Client: My target is a bacterial protein, a phage gp6-like head-tail connector. The site is mainly a long loop in the middle of its chain, together with its N-terminal stretch, and the binder is an antibody Fv.

Target: MAEFVTAADAREQLRIDSGADDGWLAIWIPAVSASVAAWLKQEWRLYVLLRDSNGDLVRDSAGIPLPAEDSNGALILHPSVIAATLLELASQYRYREGEGDNVVPADAGHGYVLSRAATAQLAPLRRTTVA

Starting design: VH: QVQLVQSGAEVKKPGASVKVSCKASGYTFWMSTDHWVRQAPGQGLEWMGRIGGTDGDTKYAPRLQDRVTMTRDTSTSTVYMELSSLRSEDTAVYYCARHENRFGVPKDYWGQGTTVTVSS VL: DVVMTQSPLSLPVTLGQPASISCKSSQSLVNSNGITFLNWFQQRPGQSPRRLIYEASNRASGVPDRFSGSGSGTDFTLKISRVEAEDVGVYYCMQSREAPSTFGQGTRLEIK

Structure prediction before any mutation:
Amino acid sequence: MAEFVTAADAREQLRIDSGADDGWLAIWIPAVSASVAAWLKQEWRLYVLLRDSNGDLVRDSAGIPLPAEDSNGALILHPSVIAATLLELASQYRYREGEGDNVVPADAGHGYVLSRAATAQLAPLRRTTVA
Amino acid sequence: QVQLVQSGAEVKKPGASVKVSCKASGYTFWMSTDHWVRQAPGQGLEWMGRIGGTDGDTKYAPRLQDRVTMTRDTSTSTVYMELSSLRSEDTAVYYCARHENRFGVPKDYWGQGTTVTVSS
Amino acid sequence: DVVMTQSPLSLPVTLGQPASISCKSSQSLVNSNGITFLNWFQQRPGQSPRRLIYEASNRASGVPDRFSGSGSGTDFTLKISRVEAEDVGVYYCMQSREAPSTFGQGTRLEIK
């Protein structure tokens, strides 16, 4: 199951002490990651995309944008995906401690609505399409 | 946590082929790039090639290009390296290494190594 | 192929003292975007290799701050500010700019 942030990054963002809430993080990091991926619909939208020297997207023969590589050949998770995941974790963690309007089942992340803060981060990535 | 487990040691005769597997847990294969590196007894490291990256393609070291094939099975999260027409100088420990970059900071995971011995 | 040349090949060091390893490439490892494709690896006795440094000067996750990398173009250095017993092993530089990626010969670090 994909995990777009580490527990350490989540603890730093949420101000969660080392060793606290391990069970919550173990459930919610993959659940939120899956929801972010589902909202974007296309796996290639998760990544920094490859551009040519003119700044235009490089595409395969089917018109699908190609992801960029780091200096050792790995794909690079888009910073907006990371930010949206952290924002959504923050939203869900706040609801865990108090009331919220956006109530969803905890187990799968499926069937709930991402927060407006998270979707605002993701919306520009949806604008890239297959040519 | 990601762990890489490689298939067991192999003893082969010259002219045979060997296929080493490297199984990972935890995420889709196309998100990472898998490298193979070998080390002959008492020697340094030699990069053999990689699979993955932008379009999932392979790149091989030119001096092995005619004999090496790397493949992925995404349904089992396993990568394979096959080396054919084995020679005594192919005796080495073969490592798989998975390279990923989720936060602009790269991470590597290494298999435990697979010893391949080629002898008459 | 890009040739990577390390020196020294053998490096006995007193515990607690600094160590320095040089690596030279036969061609520039900097691309047009200013990225330097130089890596340092450590291989402890009986273990798989481990990346210490990427892009010449950035420490990999979990690498102690006593390890540092520097250099540019074709000349690179790995430094260990205070050698500890766990640092025993072989150190490799590697370029990832041009396929095939190539390693230096290795530097064996030993405690005197």
């Amino acid at each position: 199951m994909a995990e777009f942030v580490t527990a350490a990054d989540a603890r730093e963002q949420l101000r969660i002490d080392s060793g606290a809430d391990d069970g919550w993080l173990a459930i919610w990091i993959p659940a939120v990651s899956a929801s972010v991926a589902a909202w974007l619909k296309q796996e290639w939208r998760l990544y920094v995309l490859l551009r040519d020297s003119n700044g235009d997207l490089v595409r395969d023969s089917a018109g699908i944008p190609l992801p960029a590589e780091d200096s050792n050949g790995a794909l690079i998770l888009h910073p907006s995906v990371i930010a949206a995941t952290l924002l959504e974790l923050a939203s869900q963690y706040r609801y865990r401690e108090g009331e919220g309007d956006n109530v969803v089942p905890a187990d799968a992340g499926h069937g709930y609505v991402l927060s407006r803060a998270a979707t605002a981060q993701l919306a520009p990535l949806r604008r890239t399409t297959v040519a | 946590q990601v762990q890489l487990v490689q298939s067991g040691a192999e003893v082969k005769k010259p002219g045979a082929s060997v296929k080493v597997s490297c199984k990972a847990s935890g995420y889709t294969f196309w998100m990472s790039t898998d490298h193979w590196v070998r080390q002959a007894p008492g020697q340094g490291l030699e990069w053999m090639g990689r699979i993955g990256g932008t379009d999932g393609d392979t790149k091989y070291a030119p001096r092995l290009q005619d004999r090496v094939t790397m493949t992925r099975d995404t349904s089992t999260s396993t990568v394979y390296m096959e080396l054919s027409s084995l020679r005594s100088e192919d005796t080495a420990v073969y490592y798989c290494a998975r390279h990923e970059n989720r936060f602009g900071v790269p991470k590597d995971y290494w298999g435990q190594g697979t010893t391949v011995t080629v002898s008459s | 192929d890009v040739v990577m040349t390390q020196s020294p090949l053998s490096l006995p060091v007193t515990l607690g003292q600094p160590a320095s390893i040089s690596c030279k490439s036969s061609q520039s490892l900097v691309n047009s975007n200013g990225i330097t494709f130089l890596n340092w690896f450590q291989q402890r006795p009986g273990q798989s290799p481990r990346r210490l440094i990427y892009e010449a000067s950035n420490r990999a996750s979990g690498v102690p701050d006593r390890f540092s990398g520097s250099g540019s173009g074709t000349d690179f250095t790995l430094k260990i500010s205070r050698v500890e017993a766990e640092d025993v092993g072989v150190y490799y530089c590697m370029q990832s700019r041009e396929a095939p990626s190539t390693f230096g010969q290795g530097t064996r670090l030993e405690i005197k």

Consultant: Every structure here is predicted, and every effect reflects a model's assessment of the interface, with nothing measured. H: and L: mark the binder's heavy and light chains, each numbered sequentially, and target residues have no prefix.

At the start, both chains gather around the target loop. H:R50 forms a salt bridge with E69, H:H99 and H:N101 hydrogen-bond to D70, and the light chain holds S71 and N72.

Client: What does H:R102->P, in CDR-H3, do to the strength of the complex?

Consultant: It is predicted to weaken it. The arginine hydrogen-bonds to the backbone of E3, which a proline side chain cannot do. This candidate has no reliable modelled pose, though, so the cause is uncertain.

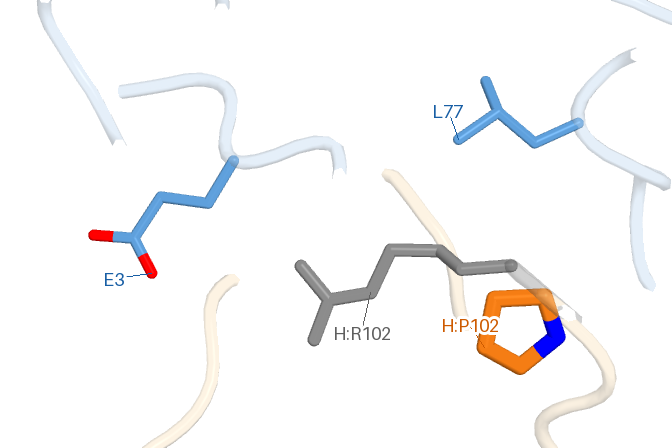
H:R102->P near E3 and L77, with the old side chain gray, the new one orange and target residues blue. These views use one predicted model apiece and draw its polar contacts as dashes; only those that persist from model to model count as bonds in the text.

Client: Does H:H99->Y + L:N39->Q undermine what the starting design already does well?

Consultant: Yes, the prediction is that it does. H:H99 in CDR-H3 bonds to D70 and nestles against D70, N72 and A74, while L:N39 in CDR-L1 hydrogen-bonds to N72. Both replacements are larger and may crowd the loop, but their placement is unclear and neither can be blamed alone.

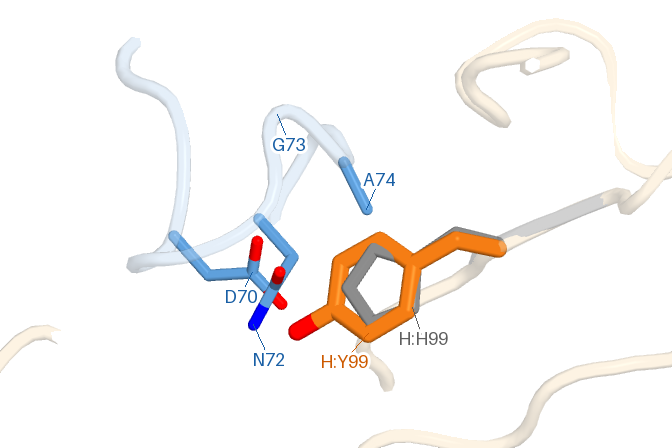
H:H99->Y laid onto the earlier design's pose, beside D70, N72, G73 and A74.

Client: Suppose I say H:N101->K would impair recognition of the target. True?

Consultant: True, as modelled. This CDR-H3 asparagine hydrogen-bonds to D70 and rests against D70 and I76. Lysine might seem a natural partner for an aspartate, but no dependable arrangement emerges. I infer that the short amide's fit matters more than opposite charge.

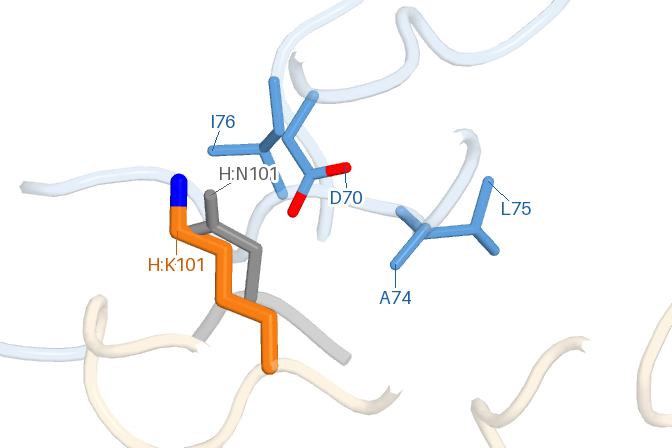
H:N101->K with D70, A74, L75 and I76.

Client: Might H:W30->S + H:N101->R be expected to bind more poorly?

Consultant: Yes, poorer binding is expected. The candidate gives up both the CDR-H1 tryptophan lying against Y47 and the asparagine bonded to D70. The new side chains cannot be located with confidence, and their effects cannot be separated.

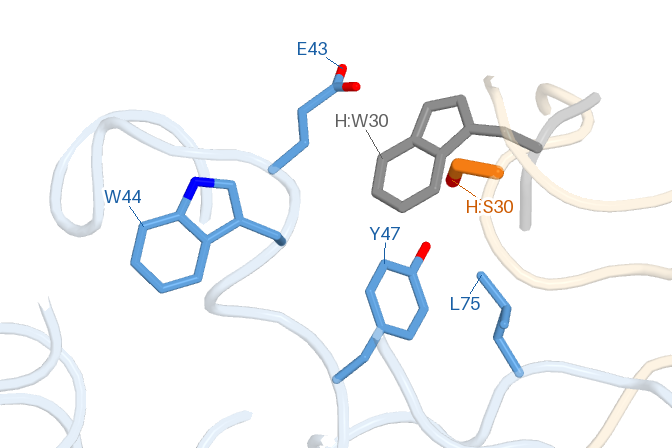
H:W30->S overlaid on the earlier design's pose, near E43, W44, Y47 and L75.

Client: How does H:T33->F affect the strength of the complex?

Consultant: It weakens it in the prediction. This CDR-H1 threonine sits against G73 and hydrogen-bonds to its backbone. Phenylalanine has no hydroxyl and is probably too bulky for so close an approach, although its position is unresolved. The starting sequence remains the working design.

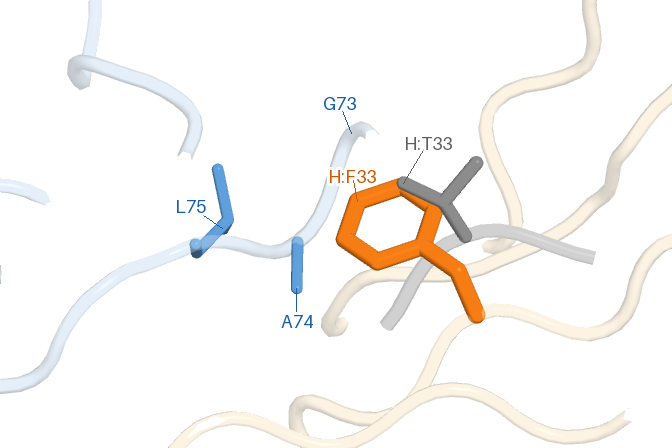
H:T33->F beside G73, A74 and L75.

Client: Does H:W30->T + H:R102->P undermine what the working design does well?

Consultant: No, it is predicted to build on it. H:T30 loses the tryptophan's contact with Y47 and finds no lasting partner. H:P102 gives up the bond to E3, but lies against L77 and makes a backbone-to-backbone hydrogen bond with it. H:M31 gains a similar bond with L75.

The proline alone fares worse, so its effect depends on H:30. Perhaps removing the large ring lets both binder loops settle against the target's backbone, though the threonine is untested by itself. Both substitutions enter the working design.

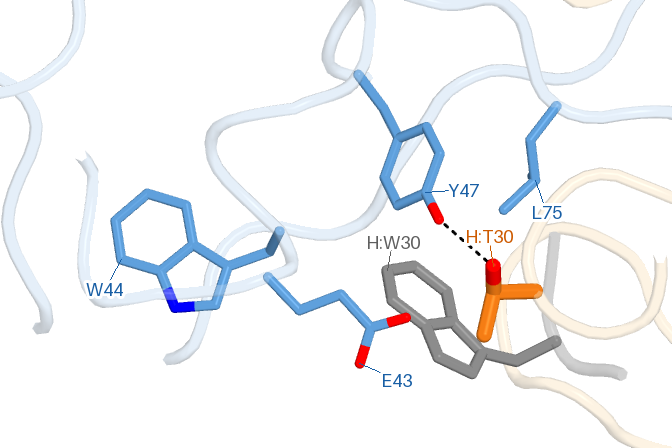
H:W30->T with E43, W44, Y47 and L75.

Client: Is it true that H:F103->G would impair recognition?

Consultant: Not true; predicted recognition improves. In the working design, this CDR-H3 phenylalanine touches F4, V5, T6, L77 and I82. Glycine surrenders that packing and forms a main-chain hydrogen bond with L77. H:N101 also gains a backbone bond to L77 and contact with I76. Glycine's small size and flexibility may let the two backbones pair more closely. It is carried forward.

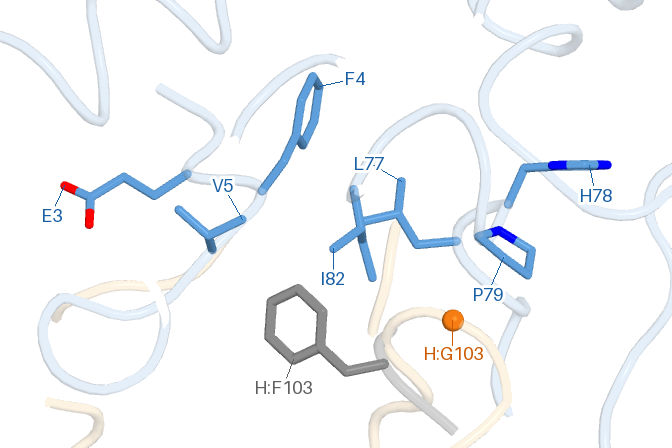
H:F103->G among F4, V5, L77 and I82.

Client: Should I expect H:H99->G to bind more poorly?

Consultant: Yes, far poorer binding is expected. Glycine has nothing to replace the histidine's hydrogen bond to D70 or its fit against D70, N72 and A74. No trustworthy pose results, but a gap at the heart of the interface is a plausible cause.

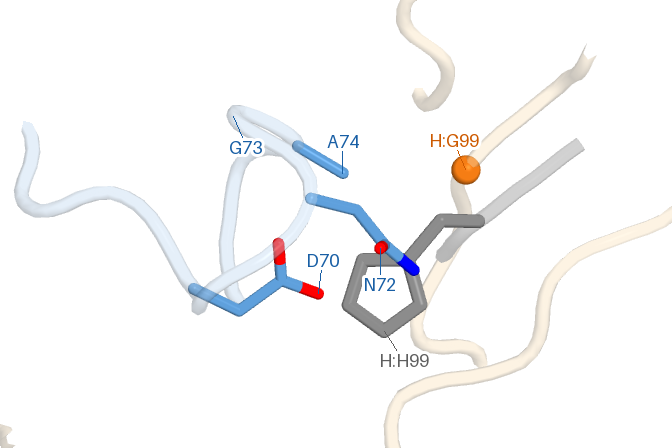
H:H99->G with D70, N72, G73 and A74.

Client: What does H:T28->V do to the strength of the complex?

Consultant: Nothing notable is predicted. The threonine, in CDR-H1, leans on A2, whereas the valine makes a backbone-to-backbone hydrogen bond with E3. That looks like an even trade at the target's N-terminus, and the working design keeps threonine.

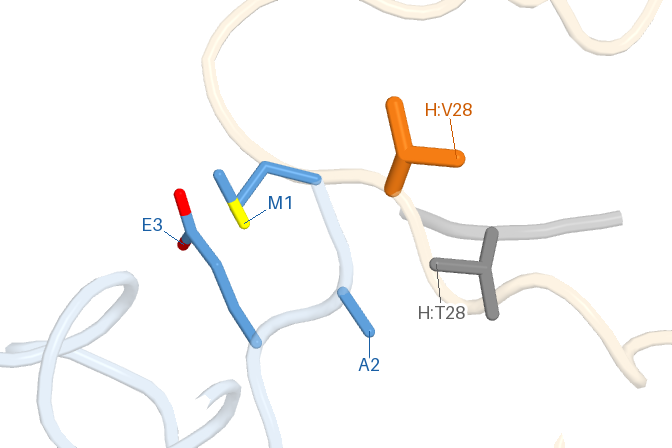
H:T28->V near M1, A2 and E3.

Client: Does H:T54->R undercut the working design's hold on the target?

Consultant: No, it strengthens the modelled hold. This CDR-H2 threonine touches P67 and E69 and hydrogen-bonds to both. Arginine loses the side-chain bond to E69, but still bonds to the backbone of P67 and, through its own backbone, to E69. It also extends the packing to L66, so its longer reach may be what helps. Elsewhere, H:Y27 gains a hydrogen bond to the backbone of E3. The arginine joins the working design.

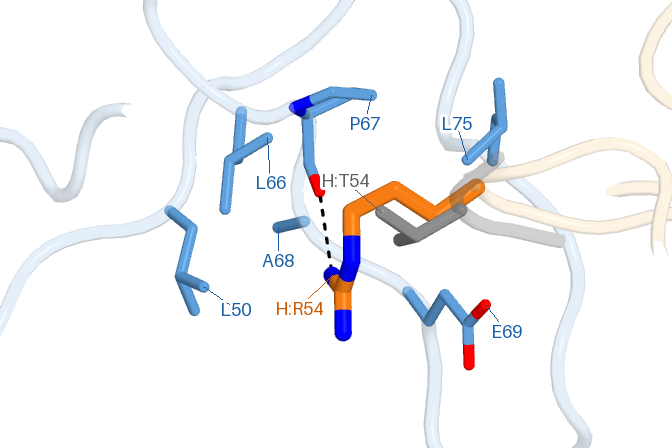
H:T54->R alongside L50, L66, P67 and E69.

Client: H:H99->Y on its own would impair recognition. True or not?

Consultant: True, and the computed loss is large. The histidine's bond to D70 and contacts with N72 and A74 give way to a complex that cannot be modelled confidently. Since glycine and tyrosine both do badly, this spot seems to need a compact polar ring.

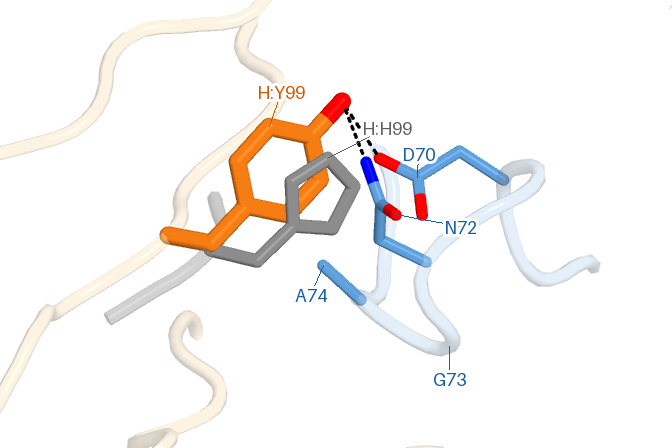
H:H99->Y next to D70, N72, G73 and A74.

Client: Might H:R54->S + L:I35->L bind more poorly?

Consultant: Yes, much weaker binding is predicted. Serine only grazes P67 and L75, losing the arginine's hydrogen bonds and its packing along L66, P67 and E69. In CDR-L1, the isoleucine just brushes S71, and leucine makes no consistent contact. The lost contacts point toward the heavy-chain substitution, but this pair does not isolate it.

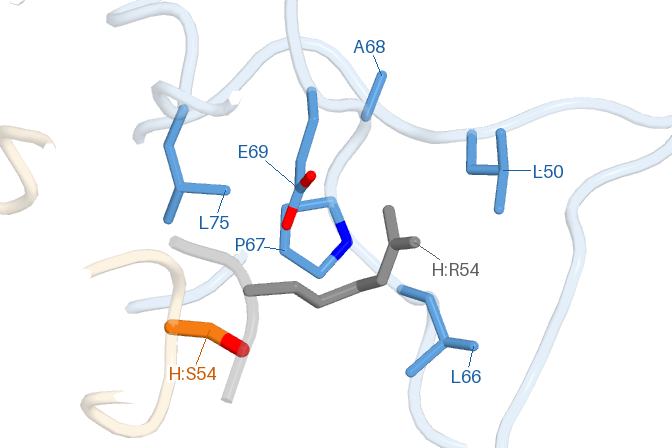
H:R54->S with L66, P67, E69 and L75.

Client: What happens to the strength of the complex with H:N101->D?

Consultant: It falls sharply in the prediction. Aspartate has nearly the shape of asparagine and still touches D70 and I76, but the hydrogen bond to D70 and the backbone bond to L77 are gone. A negative charge now sits close to D70, so repulsion in place of a hydrogen-bond donor is the likely explanation.

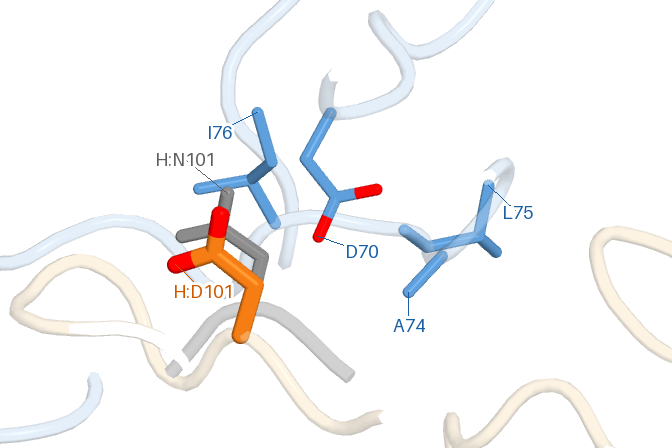
H:N101->D beside D70, A74, L75 and I76.

Client: Does H:G103->K undermine what the working design does well?

Consultant: Yes, severely, according to the prediction. Lysine gains a salt bridge with D9 and touches I82, but the backbone bonds from H:103 and H:N101 to L77 disappear, as does the bond from H:Y27 to E3. Backbone bonds form instead from H:M31 to L75 and from H:P102 to L77, much as when phenylalanine occupies H:103. This suggests that a large side chain here forces a less favorable alignment, which a salt bridge does not repay. Glycine stays.

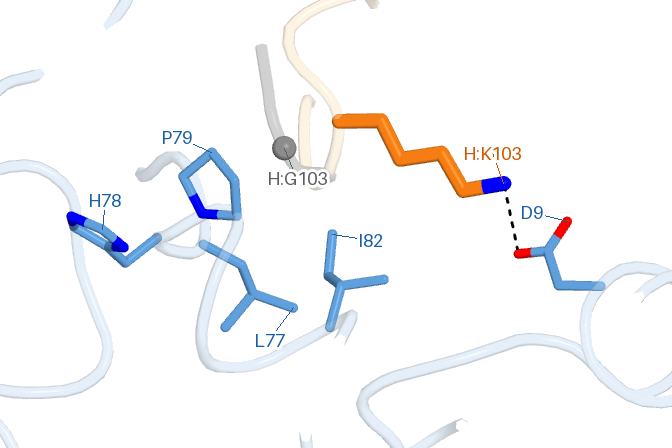
H:G103->K with D9, L77, P79 and I82.

Client: Which design is best overall?

Consultant: The one carrying H:W30->T + H:T54->R + H:R102->P + H:F103->G. It is predicted to bind far better than the start, with moderate confidence in its modelled interface.

Final design: VH: QVQLVQSGAEVKKPGASVKVSCKASGYTFTMSTDHWVRQAPGQGLEWMGRIGGRDGDTKYAPRLQDRVTMTRDTSTSTVYMELSSLRSEDTAVYYCARHENPGGVPKDYWGQGTTVTVSS VL: DVVMTQSPLSLPVTLGQPASISCKSSQSLVNSNGITFLNWFQQRPGQSPRRLIYEASNRASGVPDRFSGSGSGTDFTLKISRVEAEDVGVYYCMQSREAPSTFGQGTRLEIK

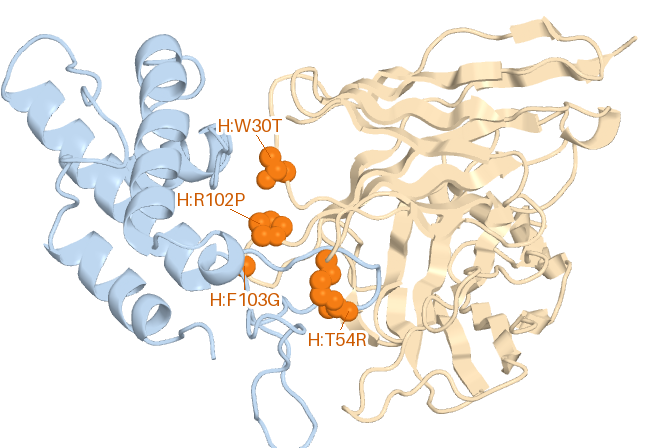
The whole final complex, with the target pale blue, the binder pale orange and side chains that differ from the start as orange spheres.

Client: So what does this target want from a binder?

Consultant: The predictions favor closely fitted polar side chains around the loop from E69 to A74: histidine at H:99 and asparagine at H:101 for D70, and threonine at H:33 for G73. H:R50 pairs with E69, while H:H35, L:F37, L:N39, L:R51, L:E55 and L:S96 surround S71 and N72, though none of these is varied alone.

On one flank, they favor a long arginine at H:54, lying along L66, P67 and E69. On the other, they favor backbone pairing with L77, with glycine at H:103 and with proline at H:102 accompanied by threonine at H:30.

They argue against a negative charge or a long basic side chain at H:101, a much smaller or larger residue at H:99, and bulk at H:33 or H:103, even where that bulk makes attractive contacts of its own.